# A nanobody against a DUF4440 protein from Microcystis

Let us begin with a glutamate. It sits on a helix of our target, a DUF4440 domain-containing protein from Microcystis, and it puts a negative charge among alanine, valine and isoleucine side chains. Our binder is a nanobody of 122 residues.

Here is the target: MEKFLLKLSHADAPPIQNPQSKMGYSLMESSDHAKIRSVFEEVYPTNVRERDLSAYADMYTKDALWMAPGVPDRSGIAEIVEGFAEQIAQNDIDPIFTAEEIKVMGDFGYVIGISRATIRPKDGSPSRSVKFRALWLMKKEQDVWKISRQIWNNKPE

And here is the starting nanobody: QVQLVESGGGSVQAGGSLRLSCAASGSTSSIFLTGWYRQAPGKQRELVAAILRSGLQSYADFVKGRFTISRDNAKNTVYLQMNSLKPEDTAVYYCKALTASKGPRGDVYAYWGQGTQVTVSS

A model of the two together, with the target as the first chain:
Amino acid sequence: MEKFLLKLSHADAPPIQNPQSKMGYSLMESSDHAKIRSVFEEVYPTNVRERDLSAYADMYTKDALWMAPGVPDRSGIAEIVEGFAEQIAQNDIDPIFTAEEIKVMGDFGYVIGISRATIRPKDGSPSRSVKFRALWLMKKEQDVWKISRQIWNNKPE
Amino acid sequence: QVQLVESGGGSVQAGGSLRLSCAASGSTSSIFLTGWYRQAPGKQRELVAAILRSGLQSYADFVKGRFTISRDNAKNTVYLQMNSLKPEDTAVYYCKALTASKGPRGDVYAYWGQGTQVTVSS
Repeated sequence: MEKFLLKLSHADAPPIQNPQSKMGYSLMESSDHAKIRSVFEEVYPTNVRERDLSAYADMYTKDALWMAPGVPDRSGIAEIVEGFAEQIAQNDIDPIFTAEEIKVMGDFGYVIGISRATIRPKDGSPSRSVKFRALWLMKKEQDVWKISRQIWNNKPE
Repeated sequence: QVQLVESGGGSVQAGGSLRLSCAASGSTSSIFLTGWYRQAPGKQRELVAAILRSGLQSYADFVKGRFTISRDNAKNTVYLQMNSLKPEDTAVYYCKALTASKGPRGDVYAYWGQGTQVTVSS
């Protein structure tokens, strides 16, 4: 387990034919890891902040499961978009996501991290800060990493 | 603003078919998602099927391939073709539109139709 975490390639050779560089090996793992990190730390929070329903929907697999705290789970892109729409209908949400652990296993991977969000009610009520812990199961489809299972819960302080 | 008018409901025997229509008027270019929901007496309203602006379709598990959602953009109308109807499909069917203003920072609103009754007898 740790051996695969550190820098160990899969059993396969690096993607470049006859590479002598362990850099090429590390670069490939970094590429998938970097893509997952980008979705978690950049794409997702940007889509939330910008209230972009279309871009938000595109981050999910067709059969994704969305497990938000305090509300019923949602399954499939239509229900997920409706859940997001409900969240942003009454609030501006300004999140910062930080990945703590990313693992890639072929066309599957996961990210564990935290988010800290400022929630600003549109009715003028006082803003509040929230902290969540998240686990996303990710799936690579046509060279694009998408969210397949997404769960988060309140994290104390 | 968006207005939605459902039609095509009615009574049918088990195994039969109906086609529901949801005609949209007003600011229809802002519609991001149109969906069909149903509510049987004493039950909560539940999603049946939805179609996104992109054309992506989503169905509840209980549909099991019996219903098909479609859209005619020229008529601003979304259809629900309901085949192999069962008595448990008896409910009021509502159309919903979710709108987003153009651009990613637009406001988000939900609009509902008045509903159309579907009754499936044994």

Numbering runs sequentially along each chain, rather than by an antibody scheme. Every structure and outcome here is computed, and none is measured.

That glutamate is the target's E82. At the start, it takes a hydrogen bond from the nanobody's framework Y37 and forms a salt bridge with K96 in CDR3. Each mutant is built on the best design so far, the current lead, and compared with it.

## CDR1 and CDR2 against the target helices

We start with F32->K in CDR1, where the phenylalanine rests against the target's L53, S54 and V81. Predicted binding is far worse than that of the current lead, so we keep F32. Of those partners, lysine holds only L53, and the binder's L98 loses target A85, although binder L33 and L52 gain some packing. A flexible, charged chain is probably a poor replacement for a ring on this largely hydrophobic patch.

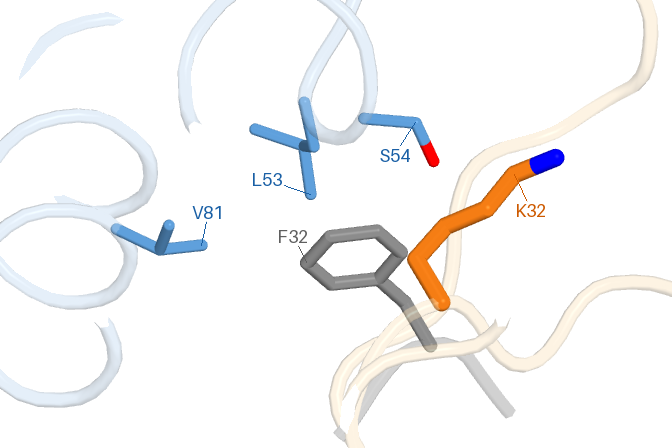
Here is F32->K, with the old side chain gray, the new one orange, and target L53, S54 and V81 blue. The close-ups each come from a single predicted structure, whose polar contacts are dashed; a bond that most other predictions lack is treated as absent in the text.

Now take L52->Y and S58->W, both in CDR2. The leucine only grazes target A57 and I77, and the serine brushes target G76, I77 and A78. The modelled complex seems far more loosely bound, and we keep neither substitution. This mutant cannot be placed on the target with confidence, so we have no new contacts to interpret. The large rings may crowd the helix, but that is a guess.

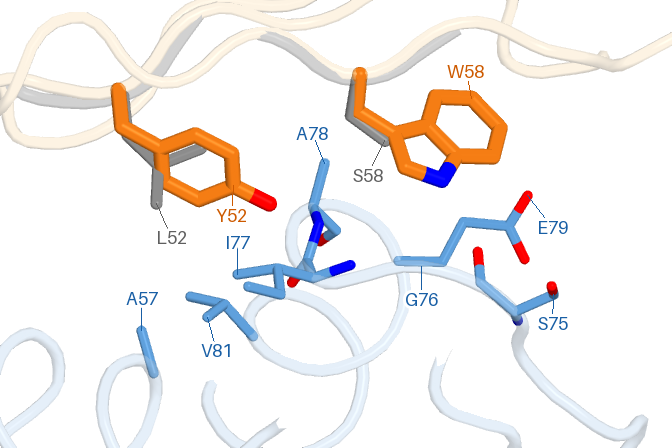
S58->W and L52->Y are laid onto the earlier design's pose, near target A57, G76, I77 and A78.

Next we pair L33->M in CDR1 with S58->D. The leucine lies against target A78, and the serine has only its light touch on target G76 through A78. Predicted binding moves upward, and this mutant becomes the current lead. M33 keeps target A78 and reaches E82, while the new aspartate packs against A78 and hydrogen-bonds to the backbone of I77 and A78. Elsewhere, binder K102 gains a salt bridge to target D52, and binder L52 settles against target I77.

Why might aspartate suit this spot? Backbone NH groups at the start of a helix often lack partners, and a carboxylate can accept their hydrogen bonds. Still, the substitutions arrive together, so we cannot divide the credit.

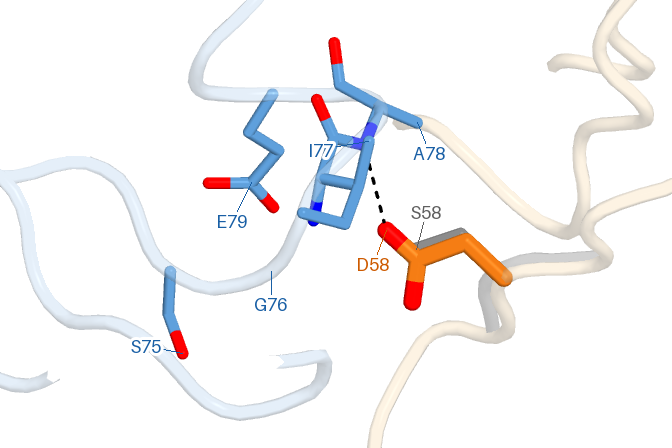
S58->D is shown beside the target stretch from S75 to E79.

## CDR3 and its neighboring loops

Consider F32->P with G106->D in CDR3. The ring covers target L53, S54 and V81, and the glycine's backbone hydrogen-bonds to target R51 and K122. The pair makes predicted binding much weaker, so the current lead stands. Proline retains only target L53, and the aspartate merely skims K122, without the glycine's hydrogen bonds. Losing the ring could account for the result, though the CDR3 loop may also need glycine's flexibility.

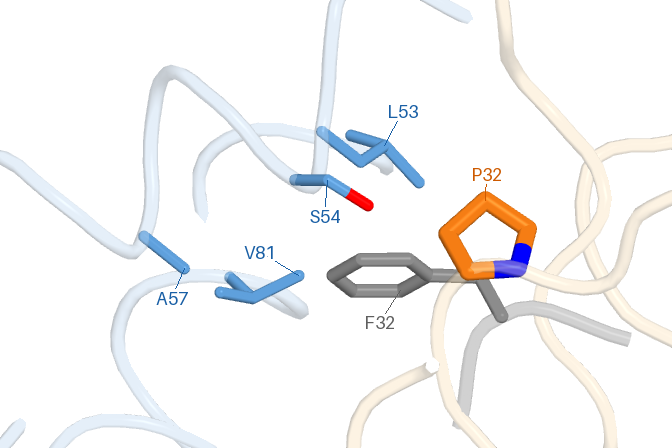
F32->P appears with target L53, S54, A57 and V81.

Within CDR3, we try S101->D and D107->G. The serine hardly reaches target R51, while D107 forms a salt bridge with target K122. Set against the current lead, this mutant roughly matches it in the prediction, and we do not carry it forward. Neither new residue holds a steady contact, and some packing on target L53 and I77 goes too. Perhaps that salt bridge is worth little, as is common where water competes for the charges.

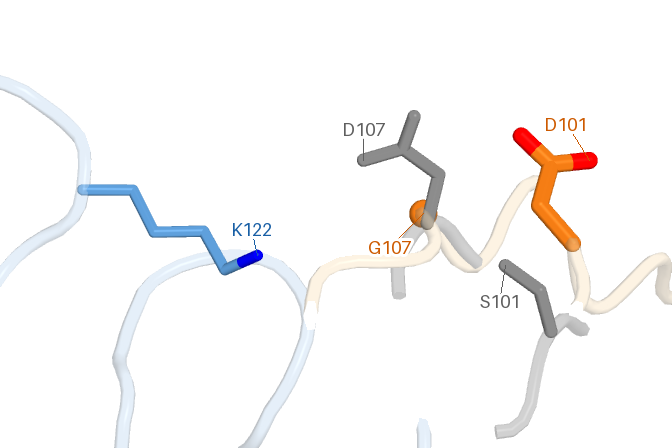
D107->G and S101->D are drawn with target K122.

What about L52->E with G103->D? The binder's L52 now lies against target I77, and the backbone of G103, in CDR3, hydrogen-bonds to target R51 and the backbone of E50. After these substitutions, the nanobody is expected to bind far more loosely, and we drop both. No reliable pose emerges, so the reason is uncertain. A charge beside the target's isoleucine could be costly, as could a side chain where the loop approaches the target's backbone.

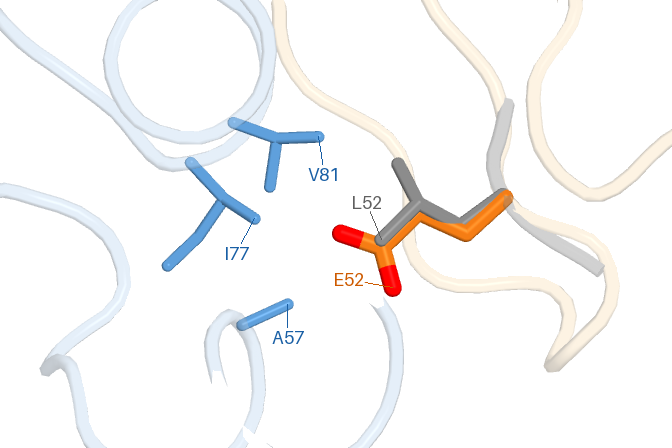
L52->E is overlaid on the earlier design's pose, beside target A57, I77 and V81.

Now we combine L56->Y in CDR2 with L98->I in CDR3. L56 touches target I77, and L98 touches target L53 and A85. Computed binding is better than that of the current lead, so both substitutions go forward. The tyrosine keeps target I77 and extends to K62, while the isoleucine keeps A85 and trades L53 for E82. Some packing is lost, including binder M33 on target E82 and binder L52 on target I77. The longer ring, the differently branched isoleucine, or both may improve the fit.

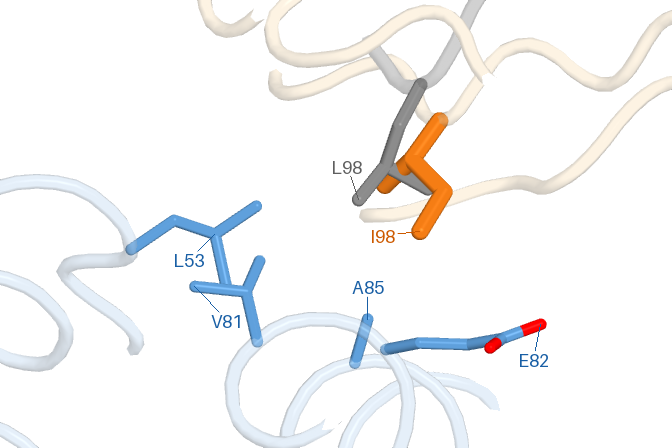
L98->I is shown among target L53, V81, E82 and A85.

From there we make F32->L and Y56->D. The phenylalanine sits on target L53, S54 and V81, and the tyrosine spans target K62 and I77. The predicted complex seems much more loosely bound, so both rings stay. Leucine holds only target L53, the aspartate finds no lasting partner, and binder I98 loses target A85. Being hydrophobic may not be enough at position 32, although this mutant cannot separate that loss from the one at 56.

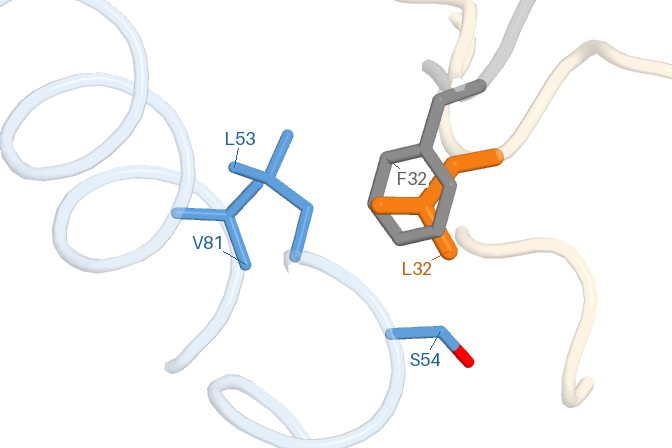
F32->L is drawn against target L53, S54 and V81.

## Hydrogen bonds and salt bridges in CDR2 and CDR3

We turn to D58->A and G106->M. The binder's aspartate hydrogen-bonds to the backbone of target I77 and A78, and the glycine's backbone bonds to target R51. Modelled binding moves sharply downward, and the current lead is unchanged. Alanine scarcely meets target A78, and its side chain cannot make hydrogen bonds. Methionine keeps the backbone bond and adds packing on target R51 and D52. That points toward the missing carboxylate, though replacing glycine may carry its own cost.

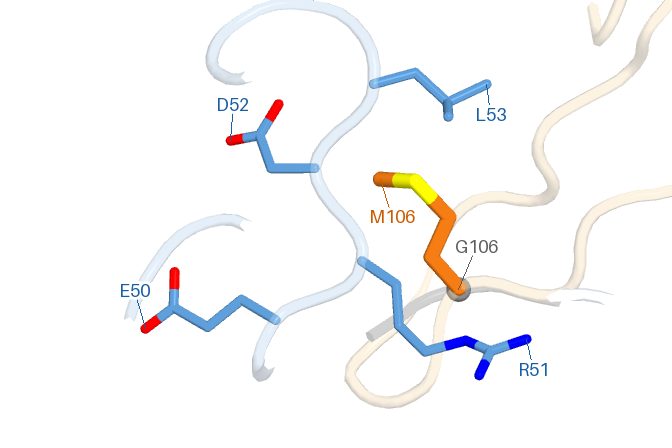
G106->M appears beside target E50, R51, D52 and L53.

Suppose we make D58->Y and D107->Y. These aspartates engage, respectively, the backbone of target I77 and A78 and the charge of target K122. The substitutions make computed binding far weaker, and we keep neither. Y58 still lies against target A78 and hydrogen-bonds to E79, but the backbone bonds are gone, and Y107 only grazes target R51. Since an earlier mutant loses D107 without apparent harm, position 58 is the likelier cause.

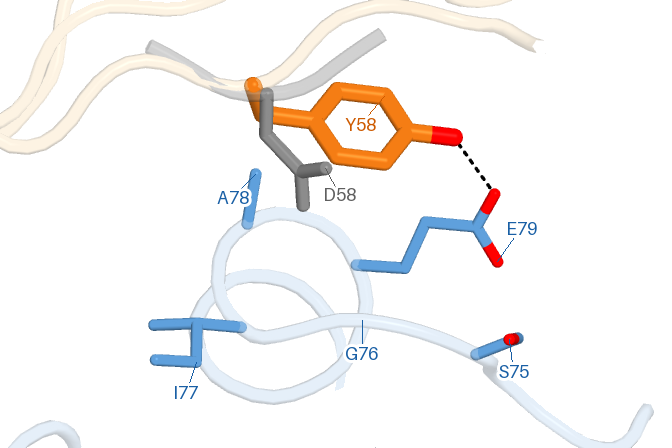
D58->Y is shown along target S75, G76, I77, A78 and E79.

Next come L52->M and K96->L. The binder's L52 is just within reach of target I77, and K96 makes the salt bridge to our glutamate, target E82. In the prediction, this pair underperforms the current lead by a wide margin and is set aside. Methionine packs against target I77 and the new leucine against E82, while binder I98 loses its contact there. Leucine probably leaves the glutamate partly buried without a countercharge, which is expensive, although neither substitution is tested alone.

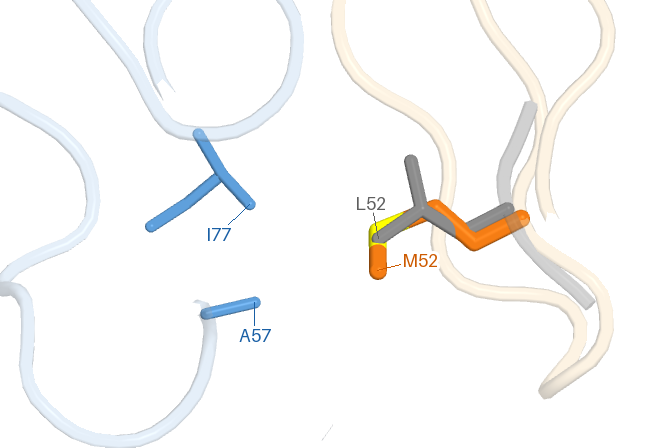
L52->M is drawn with target A57 and I77.

## Around the target's L53 and I77

Here is a single substitution in CDR3, V108->I, where the valine touches target A85 and I88. The nanobody is expected to bind about as before, so we stay with valine. Isoleucine keeps those partners and adds target L53, but binder A100 loses its own contact with L53. The extra methyl group seems to exchange one contact for another.

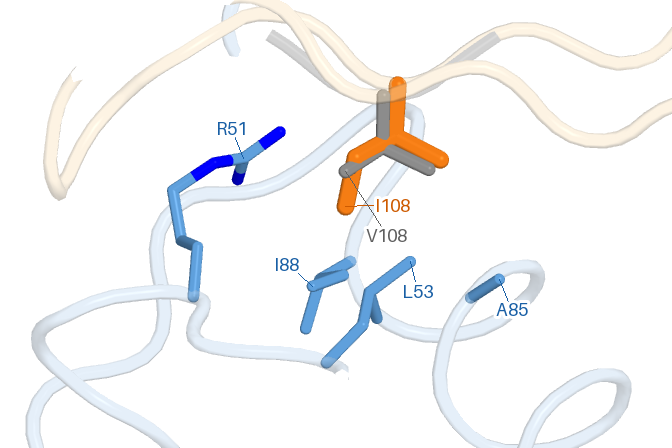
V108->I appears among target R51, L53, A85 and I88.

Back in CDR2, L52->R replaces the leucine that lightly brushes target I77. Predicted binding is worse than that of the current lead, and leucine stays. Arginine makes only glancing contact with target A57, I77 and the target's own D58. Meanwhile, binder Y56 loses target K62 and I77, and binder D58 loses its bond to the I77 backbone. Notice that a residue with little contact of its own can apparently still unsettle its neighbors.

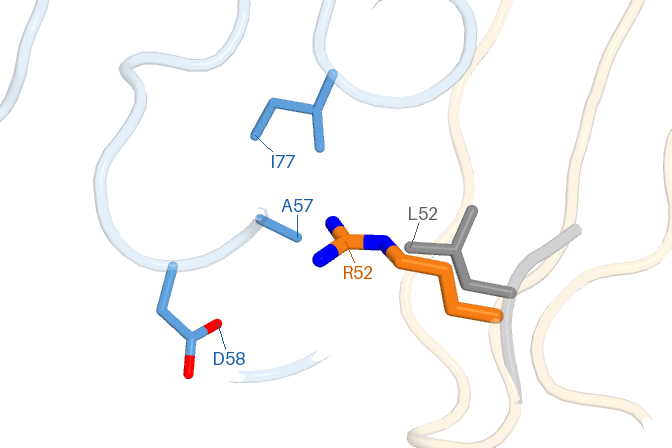
L52->R is shown near the target's A57, D58 and I77.

Now we pair F32->P with R105->T in CDR3. The ring covers target L53, S54 and V81, while the arginine hydrogen-bonds to the backbone of target R49 and E50 and leans on E50. The modelled complex seems far more loosely bound, so we discard the pair. Proline again keeps only target L53, and threonine has no stable contact. Binder K102 and G103 gain polar contacts with target D52 and E50, but these apparently cannot offset the losses.

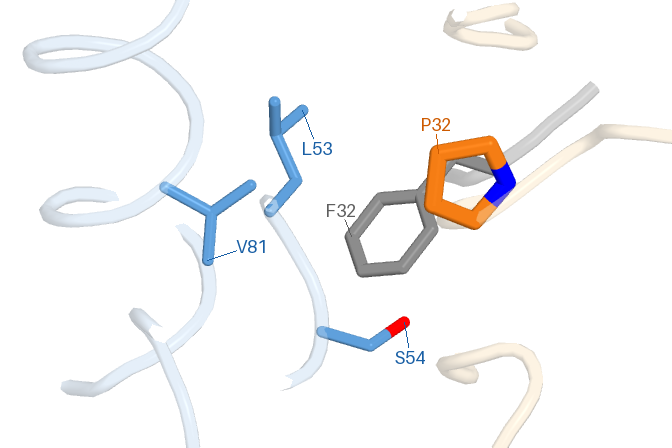
F32->P is drawn beside target L53, S54 and V81.

Then there is A100->Q in CDR3, where the alanine rests on target L53. Predicted binding moves upward, and this mutant becomes the current lead. Glutamine preserves the L53 contact and adds a hydrogen bond to the backbone of target R51. Binder R105 also gains packing and a hydrogen bond with R51. The likely explanation is that glutamine's carbon stem does the alanine's job while its amide reaches a polar partner, perhaps steadying the loop.

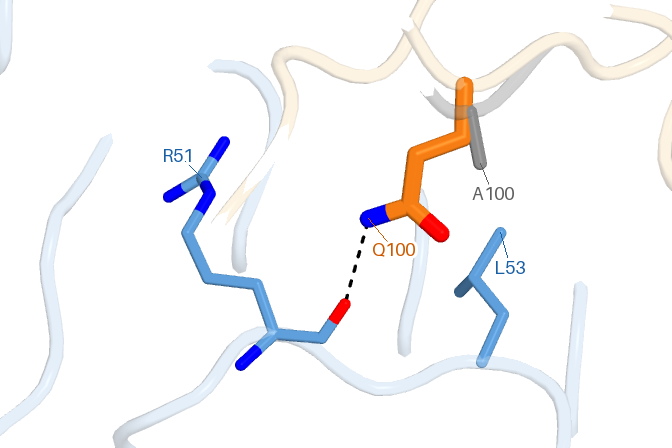
A100->Q appears with target R51 and L53.

## The whole interface

The best design overall carries L33->M, L56->Y, S58->D, L98->I and A100->Q, and its predicted binding is far better than that of the start, with a confidently modelled interface.

Here is its sequence: QVQLVESGGGSVQAGGSLRLSCAASGSTSSIFMTGWYRQAPGKQRELVAAILRSGYQDYADFVKGRFTISRDNAKNTVYLQMNSLKPEDTAVYYCKAITQSKGPRGDVYAYWGQGTQVTVSS

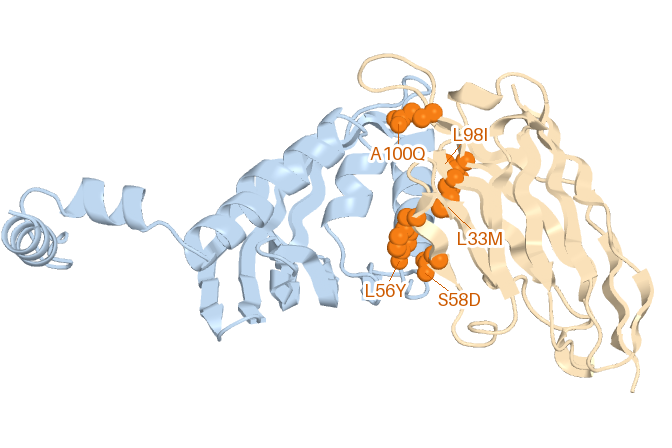
The whole final complex shows the target in pale blue, the binder in pale orange, and the side chains that differ from the start as orange spheres.

So what does this target want? The predictions favor phenylalanine at binder position 32, covering target L53, S54 and V81. They favor aspartate at 58, facing the backbone of target I77 and A78, and lysine at 96, joining Y37 to satisfy target E82. Around these, the best design packs M33 on target A78 and V81, Y56 on K62 and I77, and I98 on E82 and A85, though each of these arrives as half of a pair.

In CDR3, the predictions favor glutamine at 100, the only gain isolated by a single substitution, with binder R105 and G106 retained along target R49 to R51. Valine and isoleucine serve about equally at 108, and the salt bridge from binder D107 looks dispensable.

They argue against giving up the ring at 32, removing the charge at 58 or 96, or putting charged or bulky residues at 52. In short, the favored binder covers the hydrophobic patches, gives the glutamate a countercharge, and offers hydrogen bonds to the target's exposed backbone.